The target is a cupin domain-containing protein from Parasutterella, possibly a single domain of it.

Target sequence: MSQQIPGMPVHNGIVIFEPGARTFWHIHPASQFFTALRGEGRTGVYGEKARVVKPGDAVICPAGVKHFHGAGPDTQMVQMTVTGDHPEGKRVTWLEEVTDEQYNNIEK

Starting nanobody (both chains numbered sequentially): DVQLVESGGGLVQPGGSLRLSCAASESIFGIYQIAWYRQGPGEQRELVAVIFSDDDTKYADSVKGRFTISRDNAKNMVYLLMSNLRPEDTAVYYCNRSRSRPWGQGTQVTVSS

Predicted complex (target, then binder):
């Protein structure tokens, strides 16, 4: 679900991940942040260990940074996103799938 | 929770076509991505195609130009149109929300003379 916010060049959305589910690696053309509303999330920057996202945590995804997000292995995760609108209308660049090895390589 | 059920598999000759269907139990609006995977005899499960919530798509190199993934949000369906099928496309095909557990039963596609 996605919405524009009047007076701000951003849009927000609700994304639901089932246990074990995760996005592909991707790059936003403008910065995004997200927070876990319910459940345990998981996020990672390419080349680094993934990390757990607990309800109430906020994660900044800077423009140009290859990353992923999703749910942990045991719970549904509901996240709210706020994503910048790129002034030239550039869209997300979707890259390769996040492997199970990458997904499970977490920082505790 | 959205359950995904695969169908449309069968036996087809090389060069033939099939359309696989992935039926969702609830609305797929707002689902970030839905993908088709396949697992051949003695092989690991591999990504075939994915469609994202913004309708962007990606394909495995082995199927580019032959397979098309699409969705119909009104019917809660995702499709895989397979054309110019080859014996190496023989596999059980699964649709999934990008490796969410559990996996469905899949649908068998067999490409044989």
């Amino acid at each position: 679900m996605s919405q524009q916010i009047p007076g701000m060049p951003v849009h927000n959305g609700i994304v639901i991940f089932e246990p074990g589910a995760r996005t592909f690696w991707h790059i936003h053309p403008a910065s995004q942040f997200f927070t876990a509303l319910r459940g345990e999330g998981r996020t990672g920057v390419y080349g680094e260990k993934a990390r757990v996202v607990k309800p109430g945590d906020a994660v900044i995804c800077p423009a140009g940074v290859k990353h992923f997000h999703g749910a942990g292995p045991d719970t549904q995760m509901v996240q709210m996103t706020v994503t910048g609108d790129h002034p030239e209308g550039k869209r997300v660049t979707w890259l390769e799938e996040v492997t199970d090895e990458q997904y499970n390589n977490i920082e505790k | 929770d959205v359950q995904l059920v695969e169908s449309g598999g069968g036996l087809v000759q090389p060069g033939g076509s099939l359309r696989l269907s992935c039926a969702a139990s609830e609305s797929i609006f707002g689902i970030y991505q839905i993908a088709w995977y396949r697992q051949g005899p003695g092989e690991q499960r591999e990504l075939v195609a994915v469609i994202f919530s913004d309708d962007d798509t990606k394909y495995a190199d082995s199927v580019k130009g032959r397979f098309t993934i699409s969705r119909d949000n009104a019917k809660n369906m995702v499709y895989l149109l397979m054309s110019n099928l080859r014996p190496e496309d023989t596999a059980v095909y699964y649709c999934n929300r990008s490796r969410s557990r559990p996996w469905g039963q899949g649908t068998q596609v067999t490409v044989s003379s």

All structures and binding effects described here are computed predictions, not experimental measurements.

## Step 1: position 50

The edit is V to L at position 50 in CDR2, where valine rests against target F24. For this binder, leucine is predicted to hinder binding severely. No reliable pose emerges, so its contacts are unknown, although the longer side chain may crowd F24.

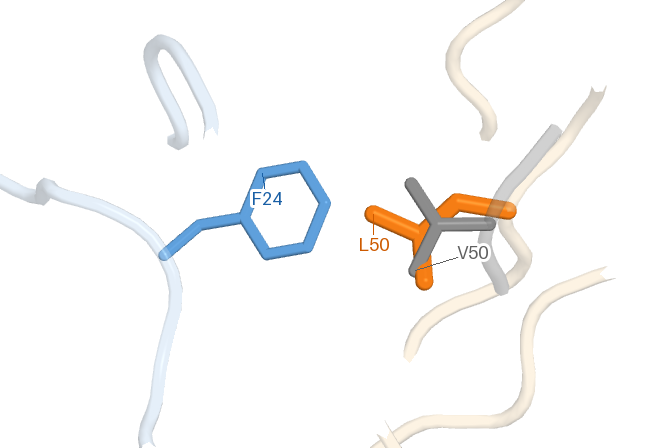
V to L at position 50 beside target F24, with the old side chain in gray, the new one in orange and target residues in blue. Each close-up shows one of several predicted models, with close polar atoms joined by dashes; the discussion ignores those that don't recur across predictions.

## Step 2: position 97

The edit is R to E at position 97 in CDR3. Arginine forms a salt bridge with target E18 and a hydrogen bond to the target's I16 backbone. What the edit produces in the model is tighter binding, and the variant becomes the parent sequence.

Glutamate still touches E18, now as a like charge, so local electrostatics do not explain the gain. Elsewhere, binder V2 hydrogen-bonds through its backbone to E18, binder G30 pairs backbones with I16, and binder Y32 reaches target H69. The shorter side chain may let these regions settle closer.

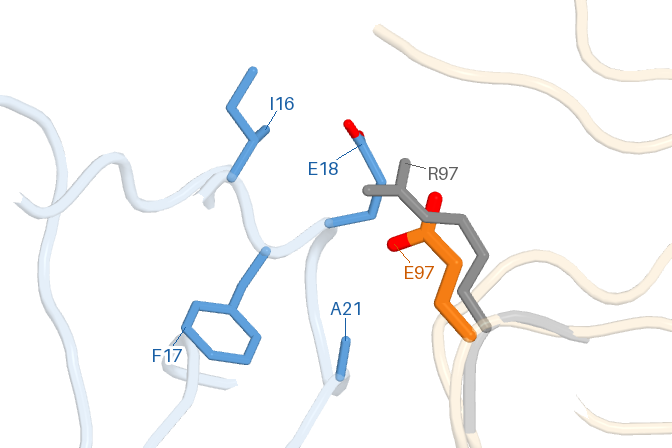
R to E at position 97, with target I16, F17, E18 and A21.

## Step 3: position 50

The edit is V to P at position 50, replacing the valine that meets target F24. Think of it as a neutral edit for predicted binding; the parent sequence stays. Proline keeps the F24 contact, suggesting that another compact, nonpolar residue can serve here.

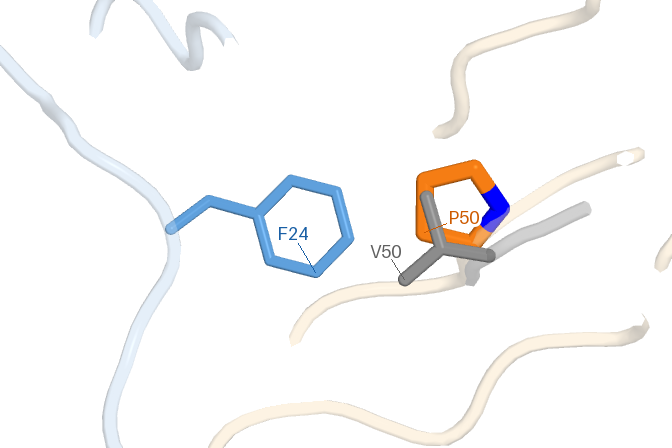
V to P at position 50, with target F24.

## Step 4: position 52

The edit is F to L at position 52 in CDR2, whose ring lies against target F24 and W94. For this binder, the edit greatly hinders modelled binding and is not kept.

Leucine retains W94 but loses F24. Binder D54 also loses its hydrogen bond to W94, while CDR1 gains contacts with target I16. The broad ring probably spans the target's aromatic residues in a way leucine cannot.

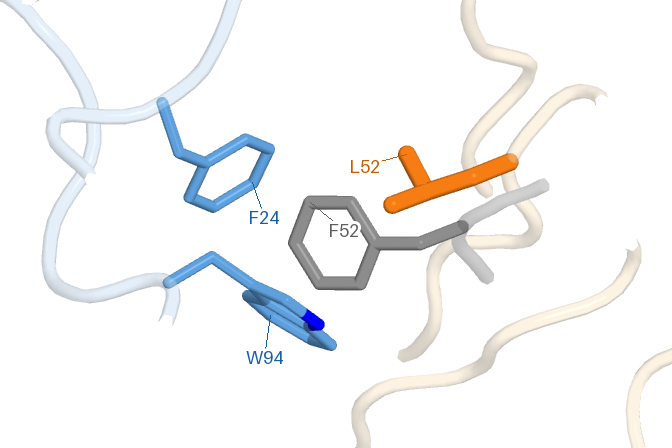
F to L at position 52, with target F24 and W94.

## Step 5: position 97

The edit is E to Y at position 97, where glutamate sits against target E18. What it produces is much weaker predicted binding, so glutamate stays.

Tyrosine touches E18 without charge repulsion, but binder Y32 leaves target H69, and binder D54 and K58 lose their hydrogen bonds to target W94. Together with the arginine result, this suggests that a large residue here shifts the wider interface unfavorably.

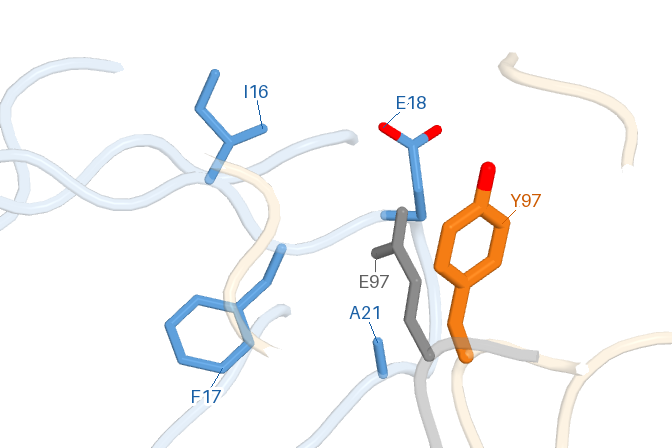
E to Y at position 97, with target I16, F17, E18 and A21.

## Step 6: position 52

The edit is F to V at position 52, replacing the ring that contacts target F24 and W94. Think of it as a downgrade to computed binding; it is discarded.

Valine, like leucine, touches only W94. Binder D54 and K58 lose their hydrogen bonds to that residue, while binder D56 gains one and a salt bridge to target R91. This may partly compensate, but the shared loss of F24 argues for an aromatic side chain.

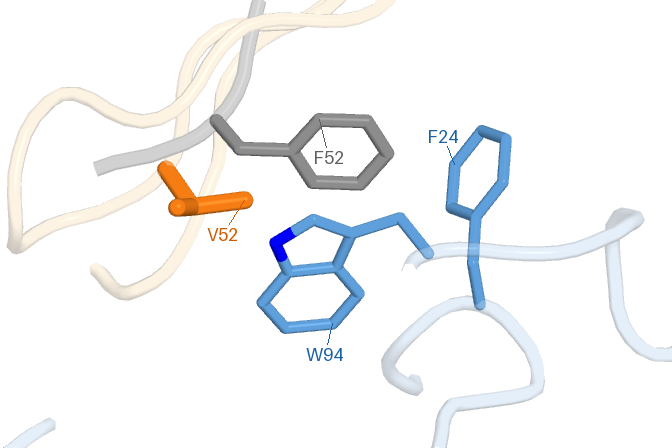
F to V at position 52, with target F24 and W94.

## Step 7: position 98

The edit is S to L at position 98 in CDR3, where serine hydrogen-bonds to the backbone of target R22. For this binder, the edit is predicted to be roughly binding-neutral and is not adopted.

Leucine bonds to R22 through its backbone and nestles against target R22, T23 and F24. Binder Y32, however, loses target V15 and F17, which may offset the added packing.

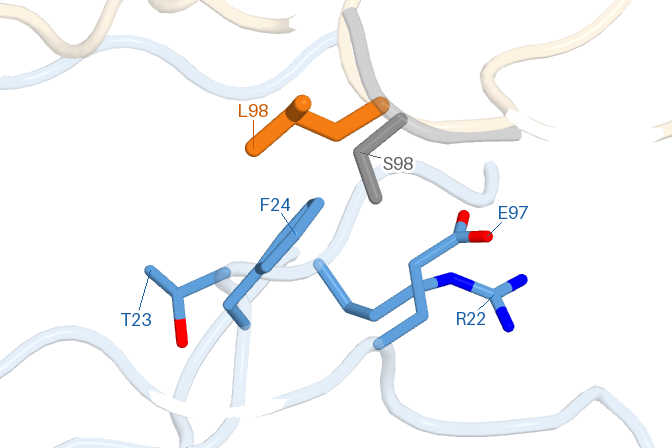
S to L at position 98, with target R22, T23, F24 and E97.

## Step 8: position 30

The edit is G to R at position 30 in CDR1, where glycine shares a backbone hydrogen bond with target I16. What it produces is tighter modelled binding, and it enters the parent sequence.

Arginine keeps that bond and adds side-chain contact with I16. No salt bridge appears, so the benefit probably comes from its aliphatic stem covering a hydrophobic strand residue.

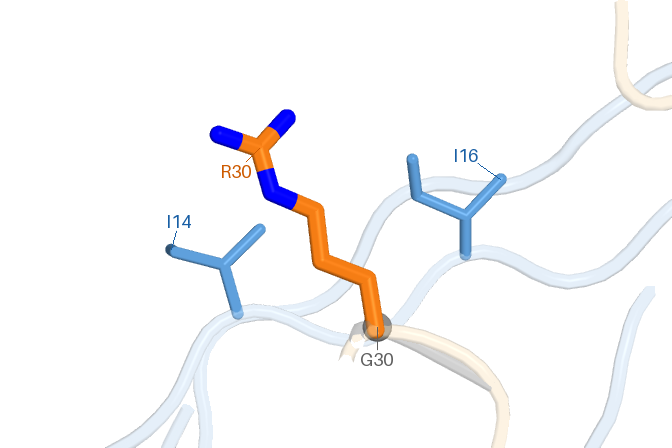
G to R at position 30, with target I14 and I16.

## Step 9: position 98

The edit is S to P at position 98, replacing the serine bonded to the target's R22 backbone. Think of it as about neutral for predicted binding; serine remains.

Proline keeps a backbone link to R22 and touches target F24, while binder Q33 moves its hydrogen bond from the R22 backbone to that of F24. The serine hydroxyl appears dispensable.

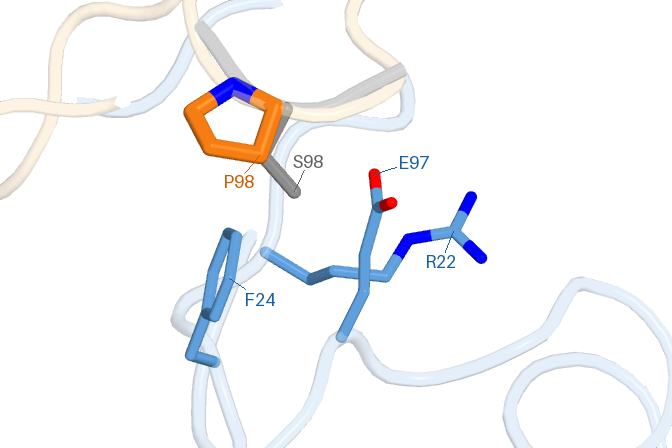
S to P at position 98, with target R22, F24 and E97.

## Step 10: positions 98 and 100

The edits are S to G at position 98 and S to D at position 100. The first serine bonds to the target's R22 backbone, and the second touches target E18 and A21. For this binder, the pair hinders computed binding and is dropped.

Glycine makes no lasting contact. Aspartate gains a salt bridge with R22 and a hydrogen bond to the A21 backbone, but binder V2 loses E18 and binder Y32 loses target H69. These losses may outweigh the gains, though neither edit can be blamed alone.

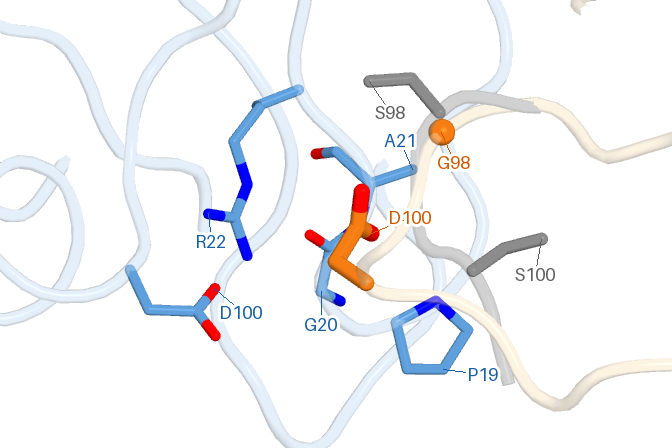
S to G at position 98 and S to D at position 100, with the old binder overlaid on the new pose near target G20, A21 and R22.

## Step 11: positions 31 and 54

The edits are I to K at position 31 in CDR1 and D to S at position 54 in CDR2. Isoleucine only grazes target I16; aspartate forms a salt bridge and a backbone hydrogen bond with target R91, and also bonds to W94. What the pair produces is weaker predicted binding, leaving the parent sequence unchanged.

Lysine just brushes target I14. Serine keeps the W94 bond but loses R91, which binder D56 picks up. Binder K58 loses its bond to the W94 backbone, and binder R99 its salt bridge with target D100. Losing the acid is a plausible cause, but the edits are not separated.

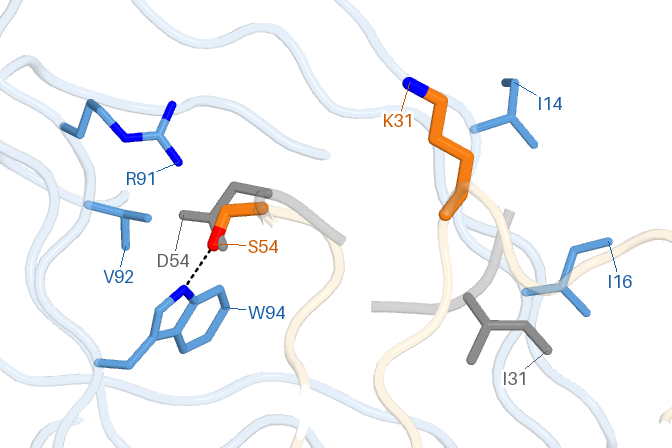
I to K at position 31 and D to S at position 54, with target I14, I16, R91 and W94.

## Step 12: positions 52 and 98

The edits are F to L at position 52, which contacts target F24 and W94, and S to E at position 98, which bonds to the target's R22 backbone. Think of the pair as a major downgrade to predicted binding; neither is kept.

The model cannot place this variant with confidence. Leucine at 52 was already very unfavorable alone, so the effect of glutamate remains unknown.

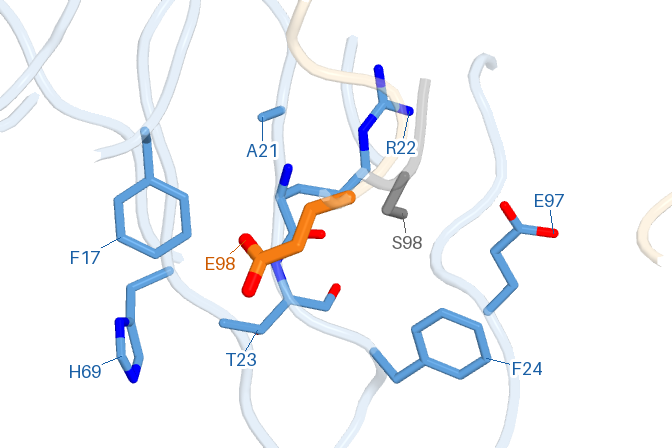
S to E at position 98, with the variant overlaid on the earlier pose near target R22, T23, F24 and E97.

## Step 13: position 99

The edit is R to Y at position 99 in CDR3. Arginine lies against the like-charged target R22 and forms salt bridges with target E97 and D100. For this binder, tyrosine is predicted to hinder binding sharply and is rejected.

No dependable pose is found. A neutral ring cannot make those salt bridges, and its bulk may also fit poorly.

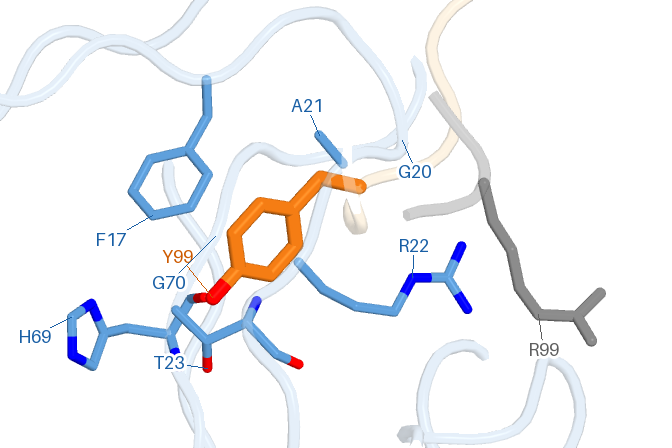
R to Y at position 99, with the variant overlaid on the earlier pose near target A21, R22, T23 and H69.

## Step 14: position 50

The edit is V to L at position 50, next to target F24, now in a parent sequence carrying R30 and E97. What it produces is again much weaker modelled binding, so valine stays.

This time leucine is seen touching F24, while binder Y37 loses its packing against target E97. That small change hardly explains so large a drop, but crowding would fit the tolerance of compact proline.

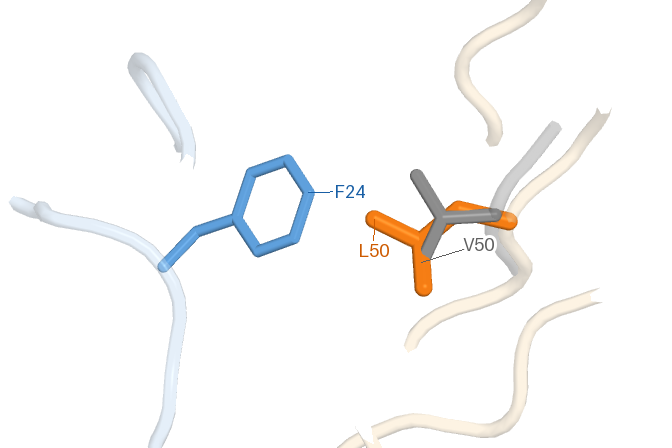
V to L at position 50, with target F24.

## Step 15: positions 33 and 100

The edits are Q to N at position 33 in CDR1 and S to A at position 100 in CDR3. Glutamine bonds to the target's R22 backbone and touches F24; serine touches target E18 and A21. Think of the pair as an upgrade to predicted binding; both join the parent sequence.

Asparagine bonds to the backbones of both R22 and F24, and alanine touches only A21. Binder S98 trades its bond to the R22 backbone for one to target E97. The shorter amide may fit the target backbone better, but neither edit is tested alone.

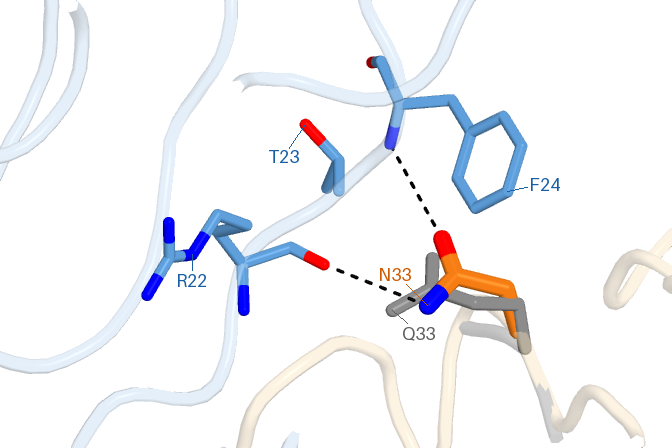
Q to N at position 33, with target R22, T23 and F24.

## Step 16: position 30

The edit is R to L at position 30, where arginine lies along target I14 and I16 and pairs backbones with I16. For this binder, the edit is about binding-neutral in the model, and arginine stays.

Leucine loses I14 but keeps both the packing and the backbone bond at I16, supporting the inference that nonpolar contact matters more here than charge.

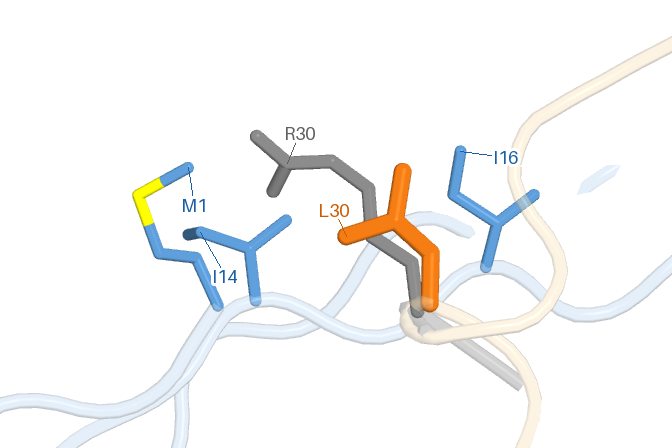
R to L at position 30, with target M1, I14 and I16.

## Final design and target preferences

The best design is the variant from step 15, carrying R30, N33, E97 and A100. Its interface is modelled with confidence, and it is predicted to bind far better than the starting nanobody.

Final sequence: DVQLVESGGGLVQPGGSLRLSCAASESIFRIYNIAWYRQGPGEQRELVAVIFSDDDTKYADSVKGRFTISRDNAKNMVYLLMSNLRPEDTAVYYCNESRARPWGQGTQVTVSS

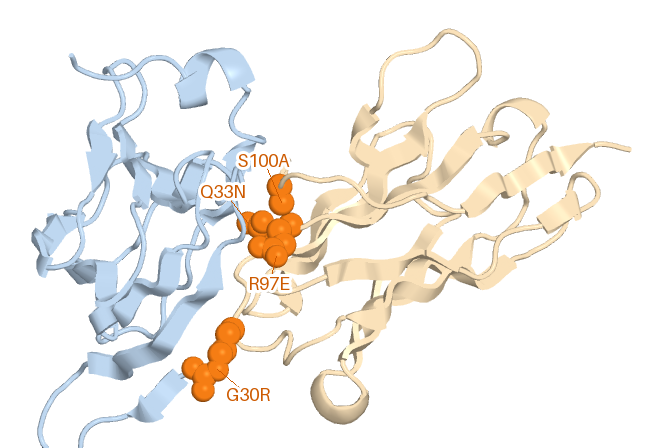
The final complex, with the target in pale blue, the binder in pale orange and side chains that differ from the start as orange spheres.

Around target F24 and W94, the predictions favor an aromatic residue at binder position 52 and a compact one, valine or proline, at 50. They favor arginine at 99, facing target E97 and D100, and a side chain at 30 that can cover target I16. At binder position 97, glutamate is preferred despite the neighboring target E18. Position 98 tolerates serine, leucine or proline. Binder N33 along the target's R22 to F24 backbone, A100 against target A21 and D54 at target R91 are also favored, on evidence from paired edits only.

The predictions argue against leucine at binder position 50, leucine or valine at 52, arginine or tyrosine at 97 and tyrosine at 99. They also caution against judging an edit by a salt bridge alone, since contacts elsewhere often shift with it.